# Fitting a Minibinder to a Bacterial DUF5666 Domain

This site sets acidic and basic side chains close together, beside a loop of small residues and accessible backbone. A binder must accommodate both charges while covering a surface with little hydrophobic character.

The target is a bacterial DUF5666 domain-containing protein: MFRKALRASGVALLTLSLAGVAFADEVKGTISKVGDEGREITVKAKGGKEVNVKISGSRTKLEGVKSRSDLKEGQSVTVEHEKGEAKTIKVGK

The starting binder has three helices: SILEELDKLDDRVYRELKKSSNKEKKEIYRKMDLQLQSLYAIVWKVIEEIEEEGEESEEAREILYNVKIKLQELEQDFIYLVNQ

Co-folded model of the target and the binder:
């Protein structure tokens, strides 16, 4: 009877697809544009790269301001984002 | 959840704001947007307090109830404006 090594090794390696959980991109810079009543901002990073992100009332955490209507051009921010949406916006860092 | 309820009205207000050519209606939609942002801020603060305390206090529950009432009133105002 032949109980092959078929059961052997595949399981542990496949659990490493946690990449989707751990990885939001981060940009630090200055808000260069605020659009759509605070539903969108552009952040100008060091070196002149610009990153545009969407802001969601229910999914975007704001720190350093109370409301997306308080986001303004010239503010220093750190933005964590994924798939074009901000997950966290820290104003003043 | 109450955040999802806020999102539903926020999306509808945004869509009407973008498509409206009536300046008076647009300004009213902008005011509704500001009221929605105030409600979001209250709800996020309550969520943070619940997370810090590990439970939902009676005060937190009352605040969320009042937010829900205000949201319902805002939705009624929105429906009225859209139908004018």
């Amino acid at each position: 009877m032949f109980r092959k090594a078929l059961r052997a090794s595949g399981v542990a390696l496949l659990t490493l697809s946690l990449a989707g959980v751990a990885f939001a991109d981060e940009v630090k810079g200055t808000i260069s544009k605020v659009g759509d009543e605070g539903r969108e901002i552009t952040v100008k990073a060091k070196g002149g790269k610009e990153v545009n992100v969407k802001i969601s009332g229910s999914r975007t955490k704001l720190e350093g301001v109370k409301s997306r209507s308080d986001l303004k051009e010239g503010q220093s921010v750190t933005v964590e984002h994924e798939k074009g949406e901000a997950k966290t916006i820290k104003v003043g860092k | 959840s109450i955040l999802e309820e806020l999102d539903k009205l926020d999306d509808r207000v945004y869509r009407e704001l973008k498509k409206s050519s009536n300046k008076e209606k647009k300004e009213i939609y902008r005011k509704m947007d500001l009221q929605l942002q105030s409600l979001y801020a209250i709800v996020w603060k309550v969520i943070e307090e619940i997370e810090e305390e590990g439970e939902e206090s009676e005060e937190a529950r009352e605040i969320l109830y009042n937010v829900k009432i205000k949201l319902q009133e805002l939705e009624q105002d929105f429906i009225y404006l859209v139908n004018q």

All structures and binding effects here are computed, not measured. Each candidate is made from the baseline, the best design so far, and compared with it. Residues belong to the binder unless identified as the target's.

## Candidate 1

Q: Are glutamine in place of Tyr14, aspartate in place of Gln37 and asparagine in place of Tyr40 favourable for binding?

A: No, they are predicted to be highly unfavourable, and the candidate cannot be placed reliably. In the baseline, Tyr14 lies against the target's Asp36 and Arg39, Gln37 hydrogen-bonds to its Arg68, and Tyr40 covers its Gly57 and Ser58. Losing both rings may remove too much contact surface, but no substitution can be singled out.

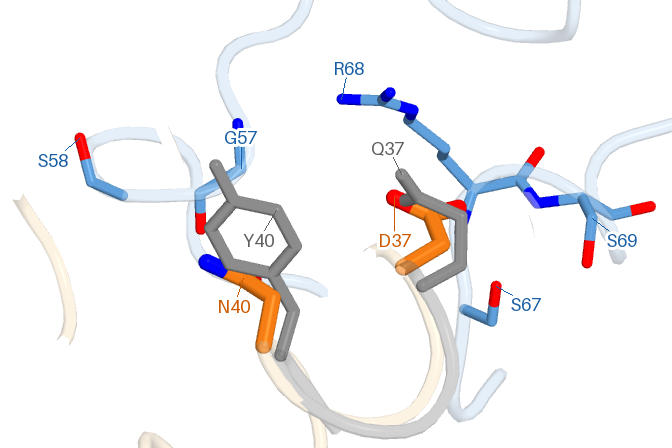
Aspartate in place of Gln37 and asparagine in place of Tyr40 are overlaid on the earlier pose near target Gly57, Ser58 and Arg68, with old side chains gray, new ones orange and the target's blue. Here and below, any dashes link polar atoms that lie close in one sampled model; the discussion ignores those that don't recur across predictions.

## Candidate 2

Q: Does aspartate in place of Tyr14 give the target a stronger partner?

A: No, a weaker one is predicted. This helix 1 position gains a salt bridge to the target's Arg39, but trades a hydrogen bond to the target's Asp36 for a nearby like charge. Repulsion and the missing ring probably outweigh the gain.

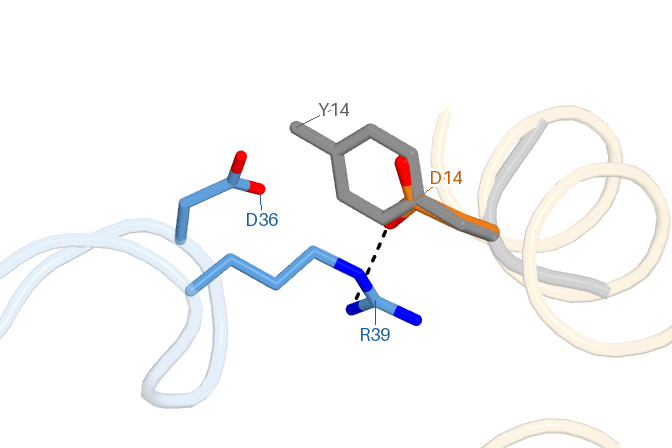
Aspartate in place of Tyr14, with target Asp36 and Arg39.

## Candidate 3

Q: Would binding be better or worse with phenylalanine in place of Leu3, glutamate in place of Tyr14 and aspartate in place of Glu48?

A: Neither; it is expected to be similar. Phe3 keeps contact with the target's Ser58 and reaches its Arg7. Asp48 forms a salt bridge with the target's Lys61, which Glu48 only grazes. Glu14 pairs with the target's Arg39 but sits near its acidic Asp36, so gains and losses may cancel.

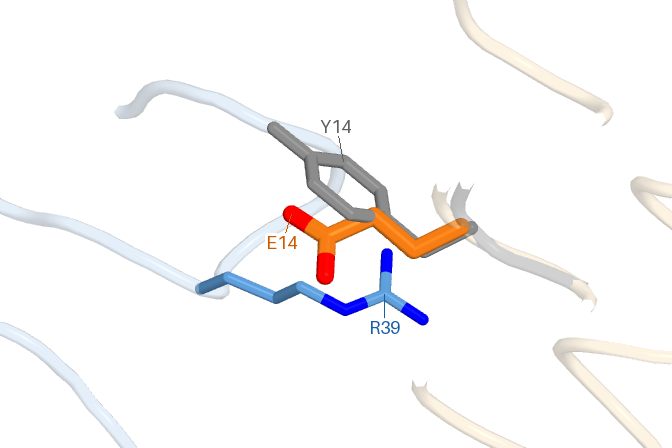
Glutamate in place of Tyr14, with target Arg39.

## Candidate 4

Q: Would threonine in place of Tyr40 be preferred for engaging the target?

A: No, the baseline is predicted to bind far better. Threonine, on helix 2, hydrogen-bonds to the target's Ser58 but no longer covers its Gly57. The pose shifts, and Lys18 loses its salt bridge to the target's Asp36. Glycine leaves backbone accessible, which a broad ring probably covers better than a short side chain.

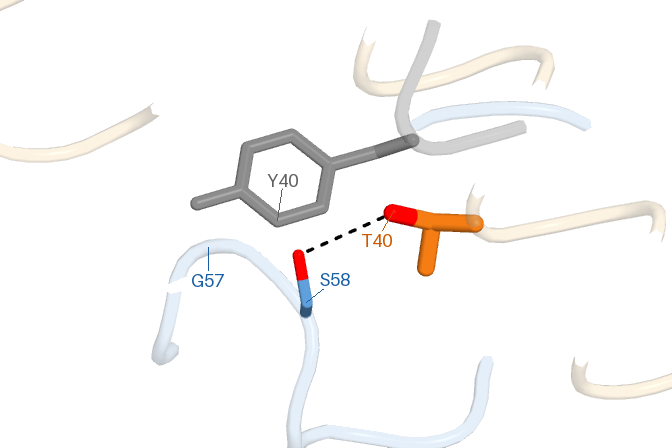
Threonine in place of Tyr40, with target Gly57 and Ser58.

## Candidate 5

Q: Does histidine in place of Leu17 improve binding?

A: No, modelled binding worsens. Leucine, on helix 1, rests against the target's Glu37, while histidine hardly reaches it. An aliphatic side chain may fit better against glutamate's methylene groups than a polar ring does.

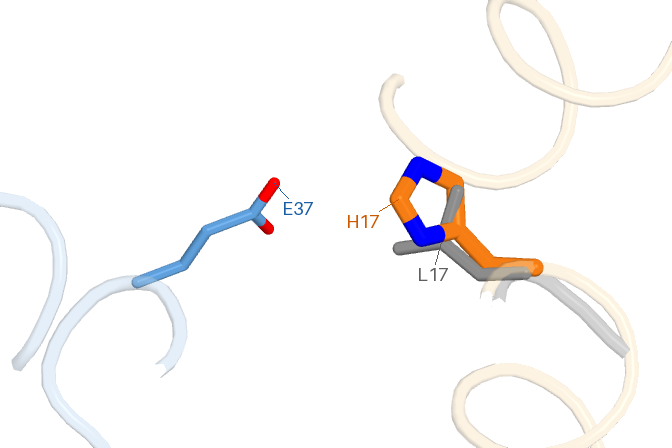
Histidine in place of Leu17, with target Glu37.

## Candidate 6

Q: Is serine in place of Lys19 a favourable change?

A: It is predicted to be neutral. Neither side chain makes lasting contact with the target from helix 1. Elsewhere, Trp44 gains contact with the target's Arg59, while Lys18 loses its salt bridge.

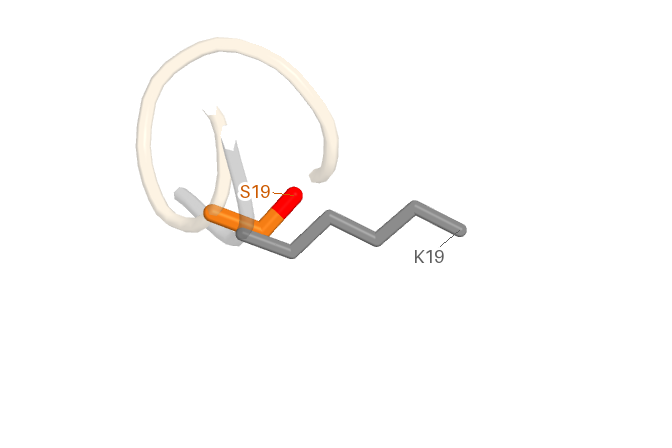
Serine in place of Lys19, with no target residue close enough to draw.

## Candidate 7

Q: Do arginine in place of Tyr40, histidine in place of Trp44 and aspartate in place of Glu48 make a stronger partner?

A: No, a far weaker one is predicted, with no dependable placement. Baseline Trp44 hydrogen-bonds to the backbone of the target's Gly57 and leans on its Lys61. Losing this large ring along with Tyr40 plausibly undermines helix 2's hold, though the separate effects are unknown.

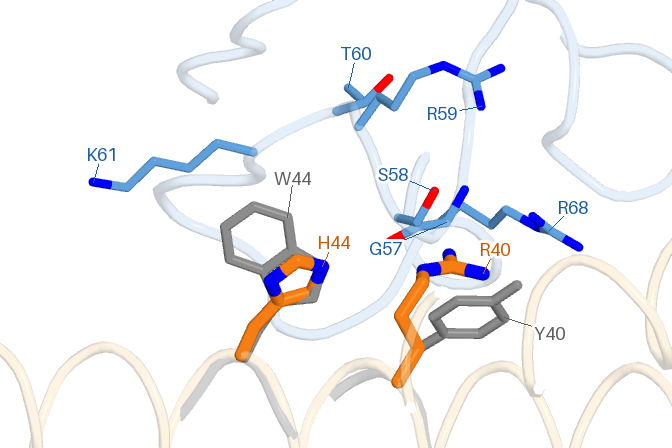
Arginine in place of Tyr40 and histidine in place of Trp44, overlaid on the earlier pose near target Gly57 through Lys61 and Arg68.

## Candidate 8

Q: Would binding be better or worse with phenylalanine in place of Leu3?

A: Better, by prediction, and this becomes the baseline. Like leucine, the ring sits against the target's Ser58 from the start of helix 1, and Trp44 now touches that serine too. A broader side chain may enclose the loop more snugly. This suggests that the other substitutions in candidate 3 together offset a benefit from Phe3.

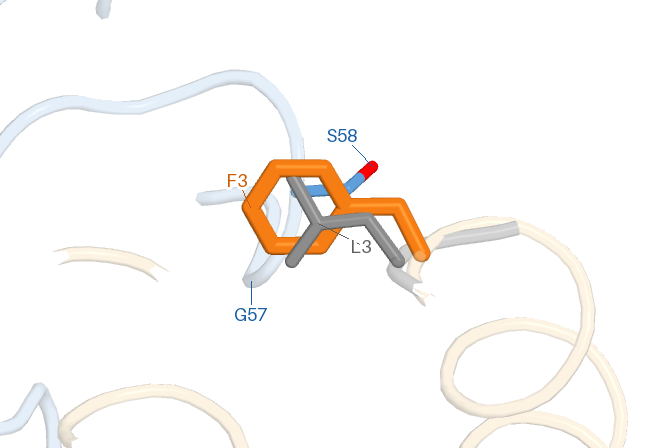
Phenylalanine in place of Leu3, with target Gly57 and Ser58.

## Candidate 9

Q: Would glutamate in place of Asp11, isoleucine in place of Leu17 and threonine in place of Ile63 be preferred?

A: Yes, the candidate is predicted to bind better, and all three carry into the baseline. Ile17 preserves the aliphatic contact with the target's Glu37, and Asp33 no longer sits near that like charge. Positions 11 and 63 make no lasting target contact. Reduced repulsion may help, but the credit belongs to the set.

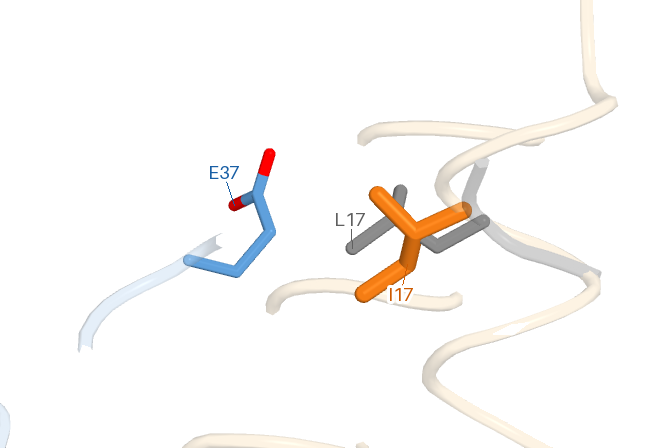
Isoleucine in place of Leu17, with target Glu37.

## Candidate 10

Q: Do glutamate in place of Lys31, lysine in place of Glu52 and glutamate in place of Tyr80 improve binding?

A: No, the computed effect is roughly neutral. These positions on helices 2 and 3 have no steady target partner before or after, which probably explains the tolerance.

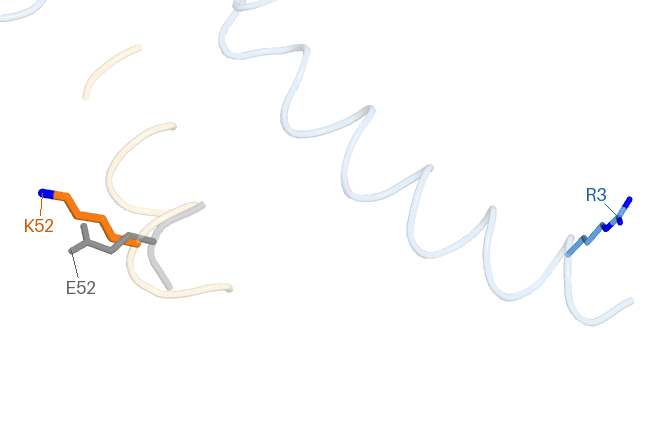
Lysine in place of Glu52, with target Arg3.

## Candidate 11

Q: Are histidine in place of Phe3, aspartate in place of Tyr14 and histidine in place of Asp33 favourable?

A: No, they are predicted to be very unfavourable, leaving the binding arrangement uncertain. Baseline Asp33 forms salt bridges with the target's Arg39 and Arg68, which histidine cannot reproduce. Phe3 is also lost, and Asp14 already fares poorly alone, so the damage may be shared.

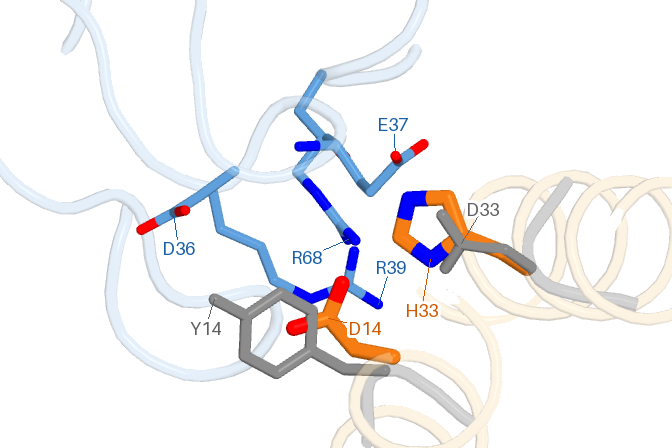
Aspartate in place of Tyr14 and histidine in place of Asp33, overlaid on the earlier pose near target Asp36, Glu37, Arg39 and Arg68.

## Candidate 12

Q: Do alanine in place of Asp7, tryptophan in place of Arg30 and tryptophan in place of Glu48 make a stronger partner?

A: No, a much weaker one is expected, and no trustworthy complex emerges. Alanine cannot supply Asp7's hydrogen bond to the target's Ser58, nor tryptophan Arg30's salt bridge to its Glu37. Bulk near the target's Lys61 might add to the cost.

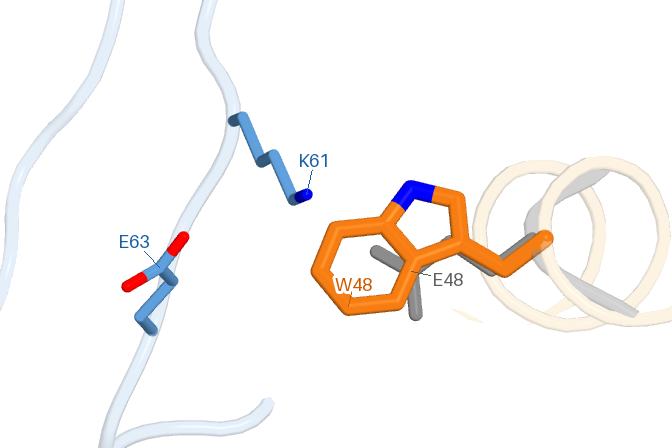
Tryptophan in place of Glu48, overlaid on the earlier pose near target Lys61 and Glu63.

## Candidate 13

Q: Would binding be better or worse with glutamate in place of Lys31 alone?

A: Neither, according to the prediction. Although it adjoins Arg30 on helix 2, this position engages no target residue with either charge.

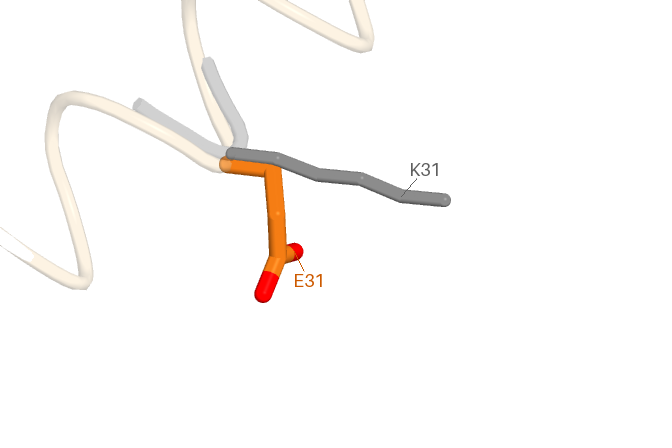
Glutamate in place of Lys31, with no target residue near enough to show.

## Candidate 14

Q: Would aspartate in place of Asn22 be preferred?

A: No, neither version is predicted to bind better. The position lies in a binder loop, where neither the amide nor the acid finds a lasting target partner.

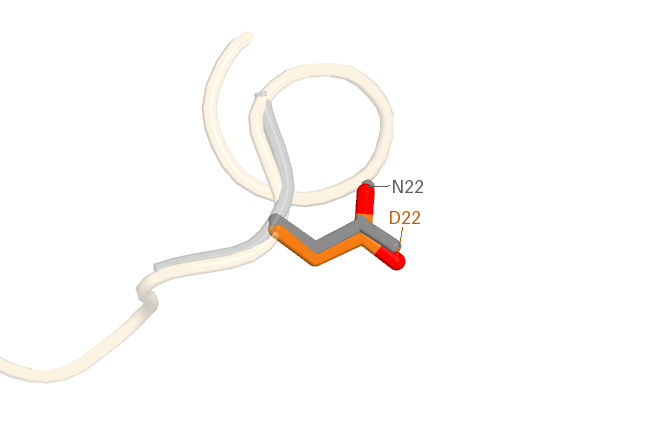
Aspartate in place of Asn22, with no target residue within drawing range.

## Candidate 15

Q: Do glutamate in place of Asp7, phenylalanine in place of Tyr14 and lysine in place of Arg30 improve binding?

A: No, predicted binding is about the same, in a shifted pose. Glu7 trades the hydrogen bond to the target's Ser58 for a salt bridge to its Arg59. Phe14 loses tyrosine's hydrogen bond but still covers the target's Asp36 and Arg39, hinting that the ring matters more than the hydroxyl. Lys30 only skims the target's Glu37, and the Lys18 salt bridge is lost, as is Asp33's pairing with the target's Arg68. Ala41 newly touches the target's Lys66.

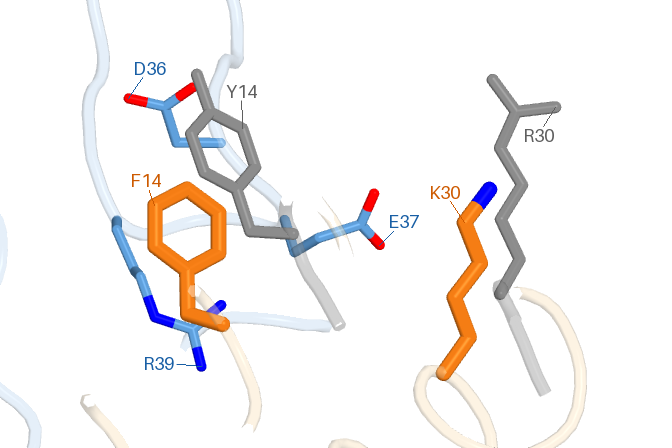
Phenylalanine in place of Tyr14 and lysine in place of Arg30, with target Asp36, Glu37 and Arg39.

## Candidate 16

Q: Is lysine in place of Glu73 a favourable change?

A: The prediction is neutral. The pose moves, but this helix 3 position stays without steady target contact, so its charge appears unimportant.

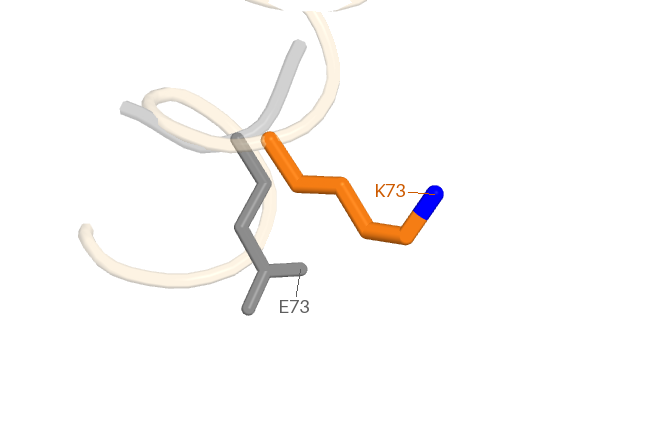
Lysine in place of Glu73, with no target residue close enough to draw.

## Candidate 17

Q: Does lysine in place of Ser21 make a stronger partner?

A: No, an equivalent one is expected. Like serine, the longer, charged side chain makes no sustained target contact from this binder loop.

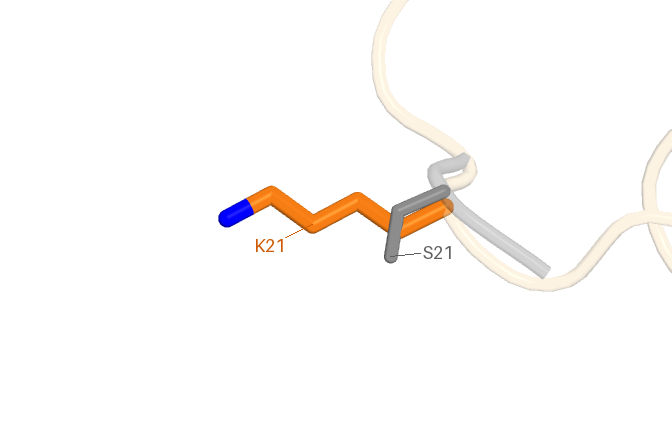
Lysine in place of Ser21, with no target residue near enough to show.

## Candidate 18

Q: Would binding be better or worse with aspartate in place of Glu52?

A: Neither; computed binding is similar. Neither acid holds the target from helix 2. The pose shifts and Lys18 loses its salt bridge to the target's Asp36, again suggesting that this pairing is dispensable.

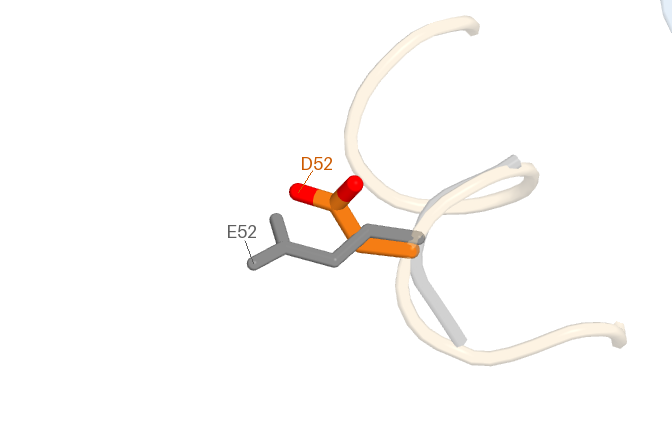
Aspartate in place of Glu52, with no target residue within drawing range.

## What the target wants

The best design is candidate 9, carrying Phe3, Glu11, Ile17 and Thr63. It has a confidently modelled interface and is predicted to bind far better than the starting design.

Its sequence is: SIFEELDKLDERVYREIKKSSNKEKKEIYRKMDLQLQSLYAIVWKVIEEIEEEGEESEEARETLYNVKIKLQELEQDFIYLVNQ

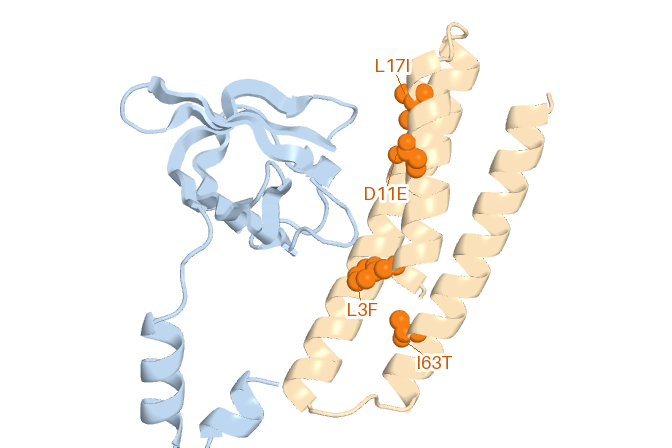
The final complex, with the target pale blue, the binder pale orange and side chains that differ from the start as orange spheres.

Around the target's Gly57 and Ser58, the predictions favour aromatic coverage from Phe3, Tyr40 and Trp44, with Asp7 supplying a hydrogen bond. At its mixed-charge patch, they favour a ring at binder position 14 and an aliphatic side chain at 17.

The best model also matches charges: Asp10 and Asp33 meet the target's Arg39 and Arg68, Gln37 hydrogen-bonds to that Arg68, and Arg30 meets the target's Glu37. None of these binder residues is changed alone, so their individual worth is uncertain.

The predictions argue against shrinking Tyr40, putting histidine at 17, or placing aspartate at 14 beside the target's Asp36. A new hydrogen bond or salt bridge need not repay a lost ring, and charge changes away from the interface generally make little predicted difference.